Q: What is the target, and where does the nanobody sit on it?

A: It is a putative bacterial endonuclease, and the site spans several strands and the helices beside them. All structures here are computed, and each mutation's effect is inferred from how a structure prediction model scores the interface, not measured.

Q: Here are the sequences, numbered sequentially rather than by an antibody scheme.

Target: MRNWYIYLLRCKDNSLYTGITTDVERRFKEHKEGKGAKYTKAKGVINIEKIFSVENKSTALKLEYKIKKLTKKYKEILIKYDKSIVDFFS

Starting nanobody: EVQLVESGGGLVQPGGSLTLSCAASGFDYIFYNLAWYRQAPGKKRELVAYIRISGNTDYMKSVKGRFTISRDNAKNSVYLQMNSLRAEDTAVYYCAAKSFIRPVKYWGQGTLVTVSS

A model of the two together, with the target as the first chain:
């Protein structure tokens, strides 16, 4: 069984980047080293601000898409959300 | 080996202050929500303060405005500044790390805070 995670990173310009991975620690290190994504390489990464676990890759991809469409305001609300990510969009 | 080690507990008079610390080894705090819980004699363990990965905080009603939770990810530590202490704050205080999956994954061993004259 492989766990999937959705994560949000704080960039130096105060923006939030959304991604998915099976290994949060490895992926965060890649982003910090400028090896993660074009966006985070250009902006710079400060810290990881939220992690959700999800049951499979299909769910992770669907929810990643929904999170990327959120306004900054709702991404900031999501960071403080303590229930499952599925409940957030239900 | 994973360890959470609390320190800073002790005896203090009402109205006094204490700072609790919790240092982690064997895992990296930056990937965890962190909390302080407390348990008074004969009572259930209760959540006192919570700090998310983002740094956002929440407090139980009775300590809001008096207690401050903070984290120092570089030192792999979480803190609880306790001001205006009252007798009802007497308890064993536990630090905790909550994984991405909601249940508390790691507990500290606890540090006793006694507030009495």
């Amino acid at each position: 069984m492989r766990n999937w995670y959705i994560y949000l990173l704080r960039c130096k310009d105060n923006s939030l980047y959304t991604g998915i991975t099976t290994d949060v620690e490895r992926r965060f290190k890649e982003h910090k080293e400028g090896k993660g994504a074009k966006y985070t390489k250009a902006k710079g990464v400060i810290n990881i601000e939220k992690i959700f676990s999800v049951e499979n890759k299909s769910t992770a991809l669907k929810l990643e898409y929904k999170i990327k469409k959120l306004t900054k305001k709702y991404k900031e609300i999501l960071i403080k959300y303590d229930k499952s990510i599925v409940d957030f969009f239900s | 080996e994973v360890q959470l080690v609390e320190s800073g507990g002790g005896l203090v008079q009402p109205g006094g202050s204490l700072t609790l610390s919790c240092a982690a080894s064997g895992f990296d705090y930056i990937f965890y929500n962190l909390a302080w819980y407390r348990q008074a004699p004969g009572k259930k363990r209760e959540l006192v303060a919570y700090i998310r990965i983002s740094g956002n905080t929440d407090y139980m009603k009775s300590v809001k405005g008096r207690f401050t939770i903070s984290r120092d990810n570089a030192k792999n530590s979480v803190y609880l500044q306790m001001n205006s202490l009252r007798a009802e704050d007497t308890a064993v205080y536990y630090c905790a790390a909550k994984s991405f999956i909601r249940p508390v994954k790691y507990w500290g061993q606890g540090t006793l805070v006694t507030v009495s004259s």

Each variant is made from the best design so far, the template. What does the nanobody mutation S54K do?

A: S54, in CDR2, rests against target E49. Lysine is predicted to diminish binding, and no reliable pose emerges. Its charge might seem to suit a glutamate, but there may be too little room for so long a side chain.

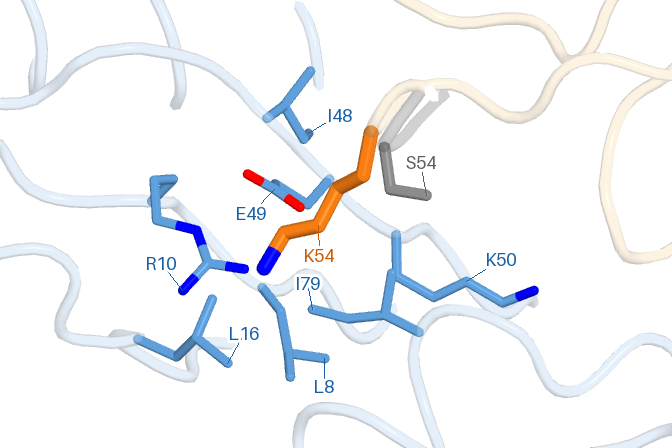
S54K laid onto the template's pose near target E49, K50 and I79, with the old side chain gray, the new one orange and target residues blue. These views use one predicted model apiece and draw its polar contacts as dashes; the text counts only contacts that most of the models share.

Q: And I53L, next door?

A: I53 lies against target strand residues I48, E49 and I51. The variant scores above the start and becomes the template. Leucine keeps those contacts and adds a backbone hydrogen bond to target N47, perhaps because branching farther from the backbone lets the loop settle against the strand.

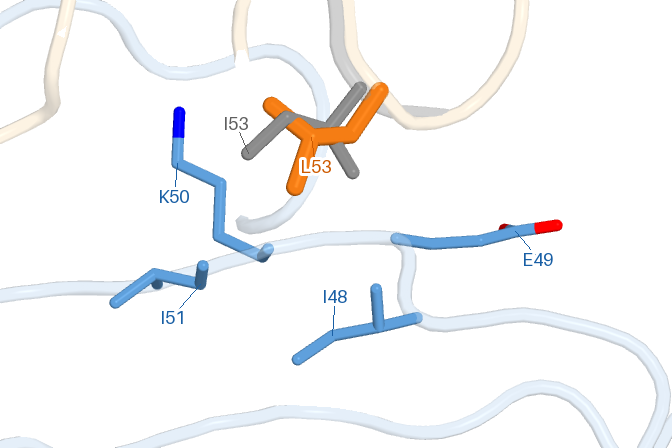
I53L beside target I48, E49 and I51.

Q: What about N56I?

A: N56, also in CDR2, touches target K80. Predicted binding is much weaker, and the nanobody's placement is uncertain. A polar amide probably suits this charged neighborhood better than a branched hydrocarbon.

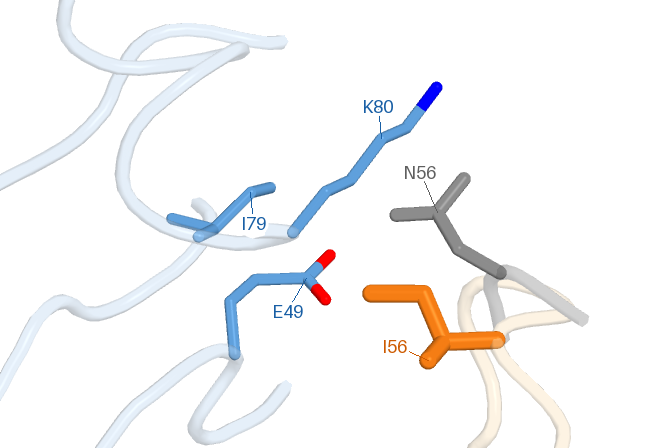
N56I with target E49, I79 and K80.

Q: How does S54N fare?

A: Replacing the serine beside target E49 with asparagine is predicted to diminish binding sharply. There is no dependable pose to inspect, but polarity alone seems insufficient here.

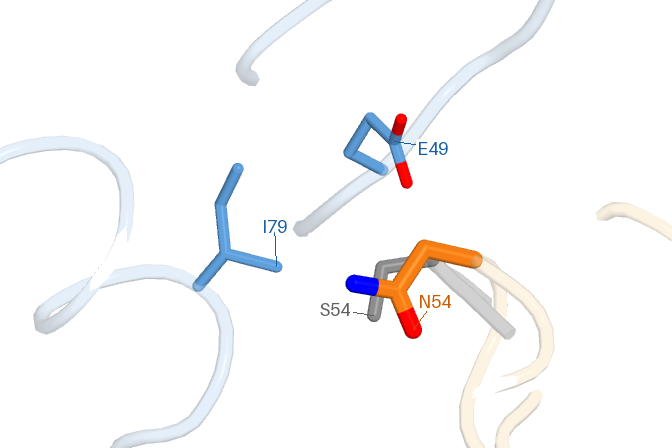
S54N near target E49 and I79.

Q: What happens with L53N?

A: L53 has its backbone bond to target N47 and contacts with I48, E49 and I51. The variant scores far below the template and has no clear pose. Asparagine is roughly leucine's shape but polar, so it is probably a poor partner for the target's isoleucines.

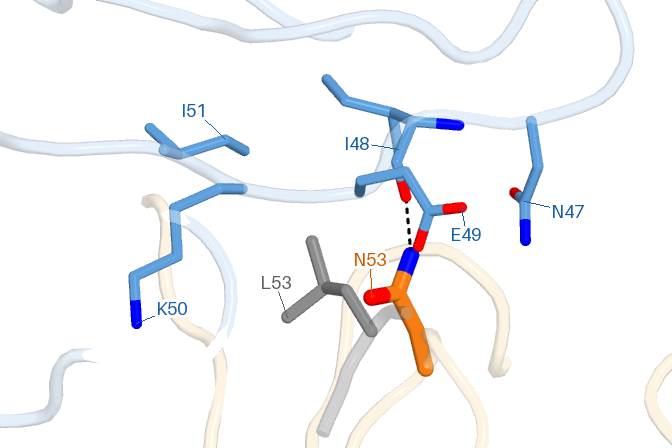
L53N alongside target N47, I48, E49 and I51.

Q: And R52N?

A: R52, in CDR2, forms a salt bridge with target D82. With asparagine, predicted binding is far weaker. The complex is not confidently modelled, but a short, neutral side chain cannot supply that charge pair, which may explain the drop.

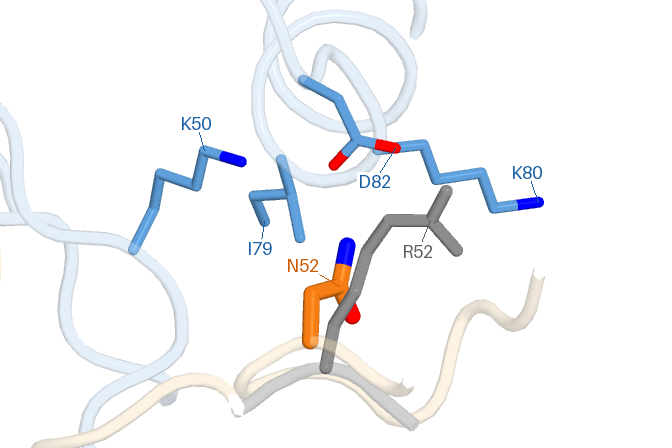
R52N with target K80 and D82.

Q: What does R52K/F100V do?

A: R52 pairs with target D82, while F100, in CDR3, leans on target Y5 and I51. Together the mutations score below the template, without a trustworthy pose. Lysine keeps the charge with less reach, and valine is hydrophobic but much smaller than phenylalanine. Either or both could be responsible.

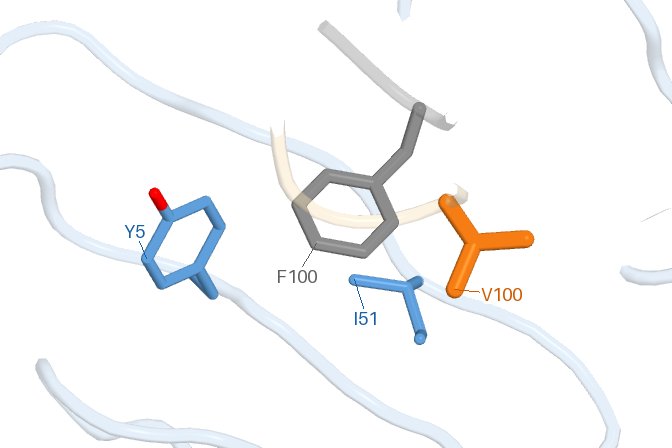
F100V laid onto the template's pose beside target Y5 and I51.

Q: How about Y29I/F100M?

A: Y29, in CDR1, makes no consistent target contact, and F100 meets target Y5 and I51. The pair is predicted to boost binding greatly, so both join L53 in the template. I29 also lacks a steady partner, and M100 retains only I51. These contacts do not explain the gain, and neither mutation can be credited alone.

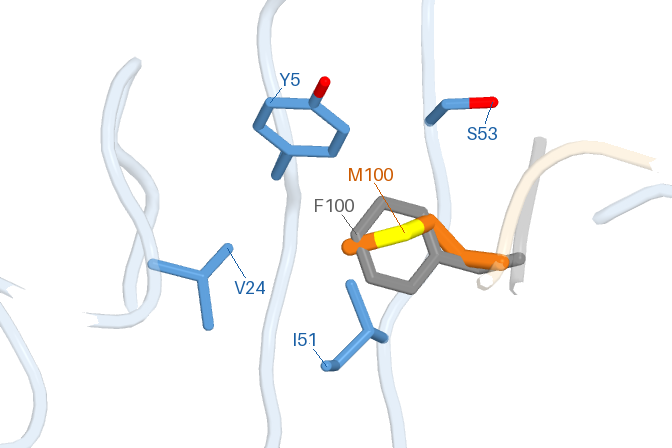
F100M among target Y5, V24, I51 and S53.

Q: What follows from M100I?

A: M100 touches only target I51. Predicted binding is much stronger with isoleucine, which is carried forward. I100 contacts target Y5, I51 and S53, and its neighbor I101 gains a contact with Y5. A compact, branched side chain may fit this patch more snugly than flexible methionine and help position the loop.

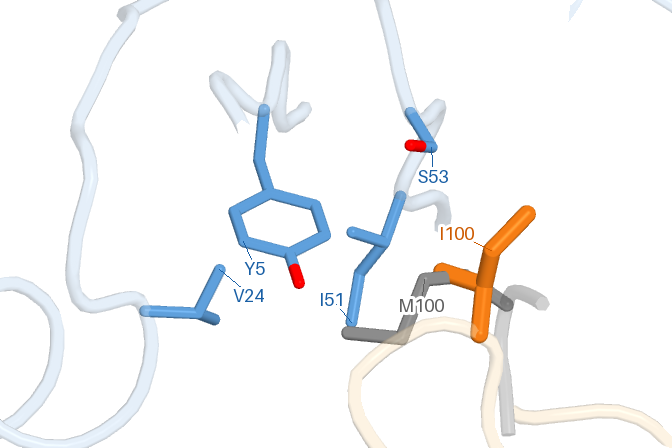
M100I among target Y5, V24, I51 and S53.

Q: And S54T?

A: S54 still sits against target E49. Threonine scores far below the template, leaving the pose uncertain. It keeps the hydroxyl and adds only a methyl group. Taken with lysine and asparagine, this suggests a tight space or a loop shape that needs a small residue.

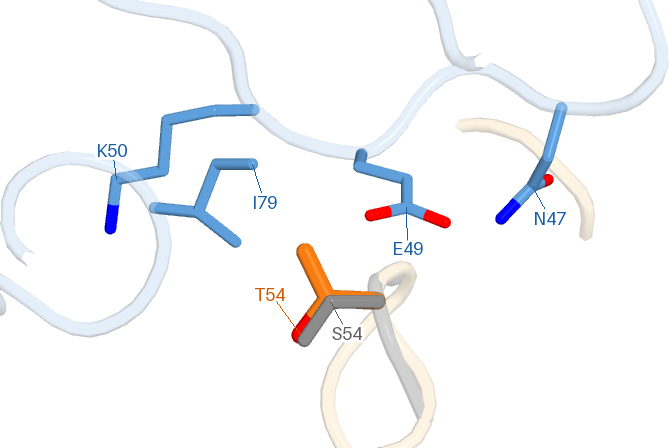
S54T laid onto the template's pose near target N47, E49, K50 and I79.

Q: What does I101F do?

A: I101, in CDR3, nestles among target Y5, V24, E25 and I51. The mutation is predicted to diminish binding greatly. Phenylalanine keeps Y5 and V24 but loses E25 and I51, so a flat ring seems to fit less well than isoleucine.

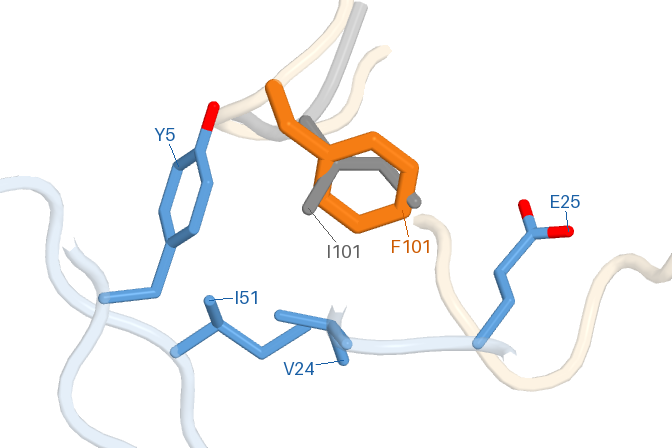
I101F with target Y5, V24, E25 and I51.

Q: How does L53V compare?

A: L53 lies along target I48, E49 and I51, its backbone bonded to N47. Predicted binding is far weaker with valine, and no convincing pose appears. Valine is shorter and, like the original isoleucine, branches next to the backbone, so leucine's reach and shape may both matter.

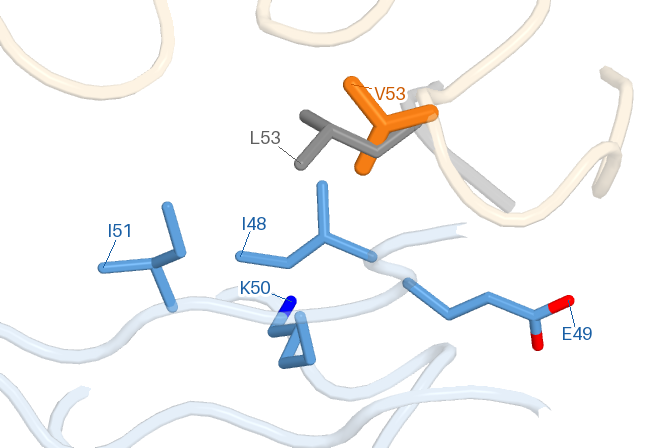
L53V beside target I48, E49 and I51.

Q: What about R102H?

A: R102, in CDR3, makes a salt bridge with target E25. This variant scores far below the template. Histidine finds no lasting partner, and nanobody I101 loses its contacts with target Y5, V24 and E25. The salt bridge may help hold that stretch of loop in place.

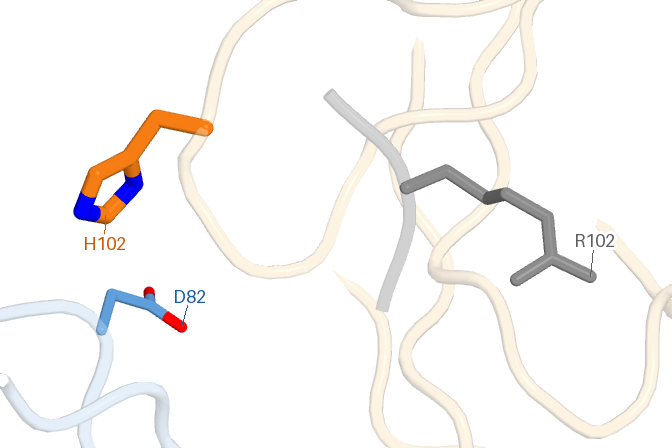
R102H with target D82, the old binder laid onto the new pose.

Q: And I101Y?

A: The isoleucine touches target Y5, V24, E25 and I51. Tyrosine makes predicted binding much weaker. It keeps all those partners except E25, the one phenylalanine also loses, which again suggests that an aromatic ring is too bulky or rigid here.

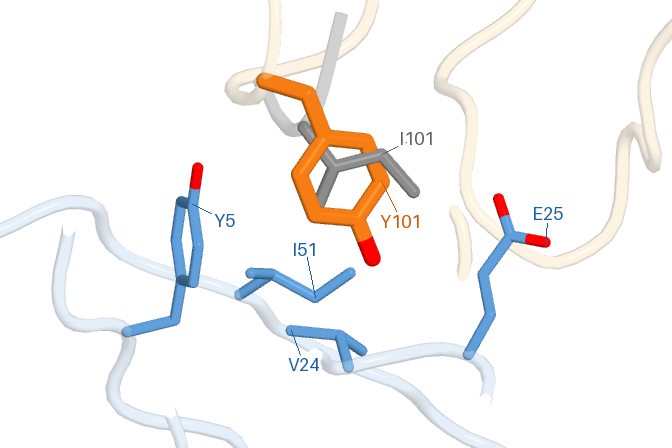
I101Y with target Y5, V24, E25 and I51.

Q: What happens with R102M?

A: Swapping the arginine that pairs with target E25 for methionine is predicted to diminish binding steeply. M102 has no stable target contact, and nanobody I101 loses target Y5 and E25. Methionine is long but neutral, and histidine shorter and mostly uncharged, so the position probably needs a positive charge that can reach E25.

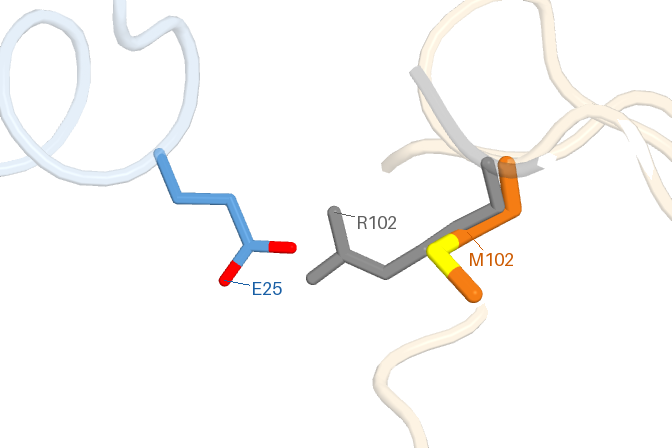
R102M near target E25.

Q: How does F31L fare?

A: F31, in CDR1, contacts target helix residues V24, E25 and F28, as well as strand residue I48. Leucine scores far below the template and yields no reliable pose. It may be too small to span helix and strand, and it lacks a ring to set against F28.

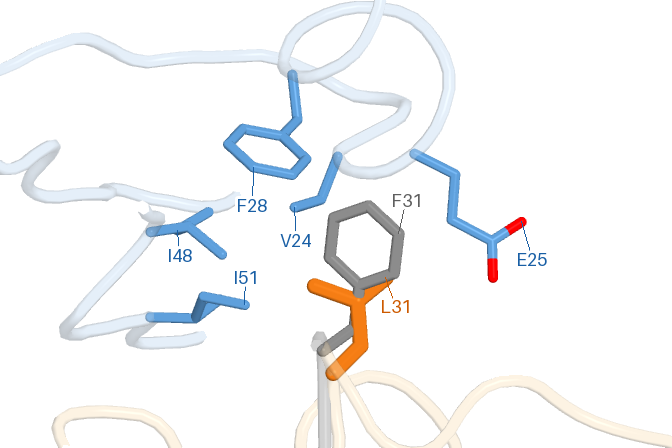
F31L among target V24, E25, F28 and I48.

Q: Which design is best overall?

A: It is Y29I/I53L/F100I, whose predicted binding is far stronger than the start's and whose interface is confidently modelled.

Final nanobody: EVQLVESGGGLVQPGGSLTLSCAASGFDIIFYNLAWYRQAPGKKRELVAYIRLSGNTDYMKSVKGRFTISRDNAKNSVYLQMNSLRAEDTAVYYCAAKSIIRPVKYWGQGTLVTVSS

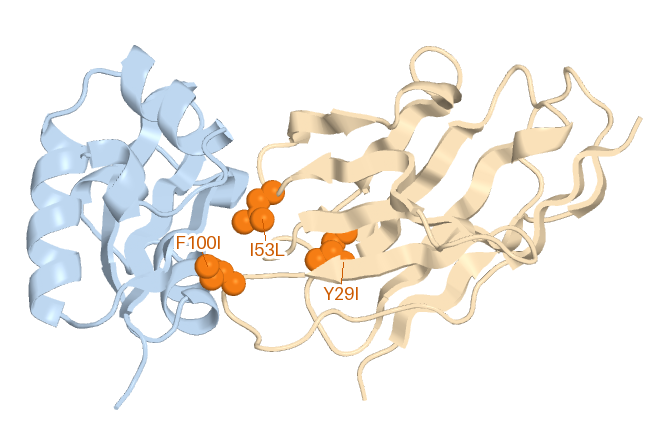
The final complex, with the target pale blue, the nanobody pale orange and side chains that differ from the start as orange spheres.

Q: What does this target want from a binder?

A: The predictions favor a closely fitted hydrophobic center flanked by salt bridges. In CDR1, that means I30 against target F28 and aromatic F31 spanning helix and strand. In CDR2, leucine at 53 follows the target strand, with small S54 beside target E49 and polar N56 beside K80. In CDR3, isoleucines at 100 and 101 cover the patch around target Y5 and I51. Nanobody R52 and R102 pair with target D82 and E25, respectively. Whether nanobody I29 contributes is unresolved.

The predictions argue against enlarging the nanobody's S54, putting valine or asparagine at 53, placing aromatic rings at 101, or removing either arginine's charge. They also disfavor leucine at 31 and isoleucine at 56. Even among hydrophobic side chains, shape appears to matter a great deal.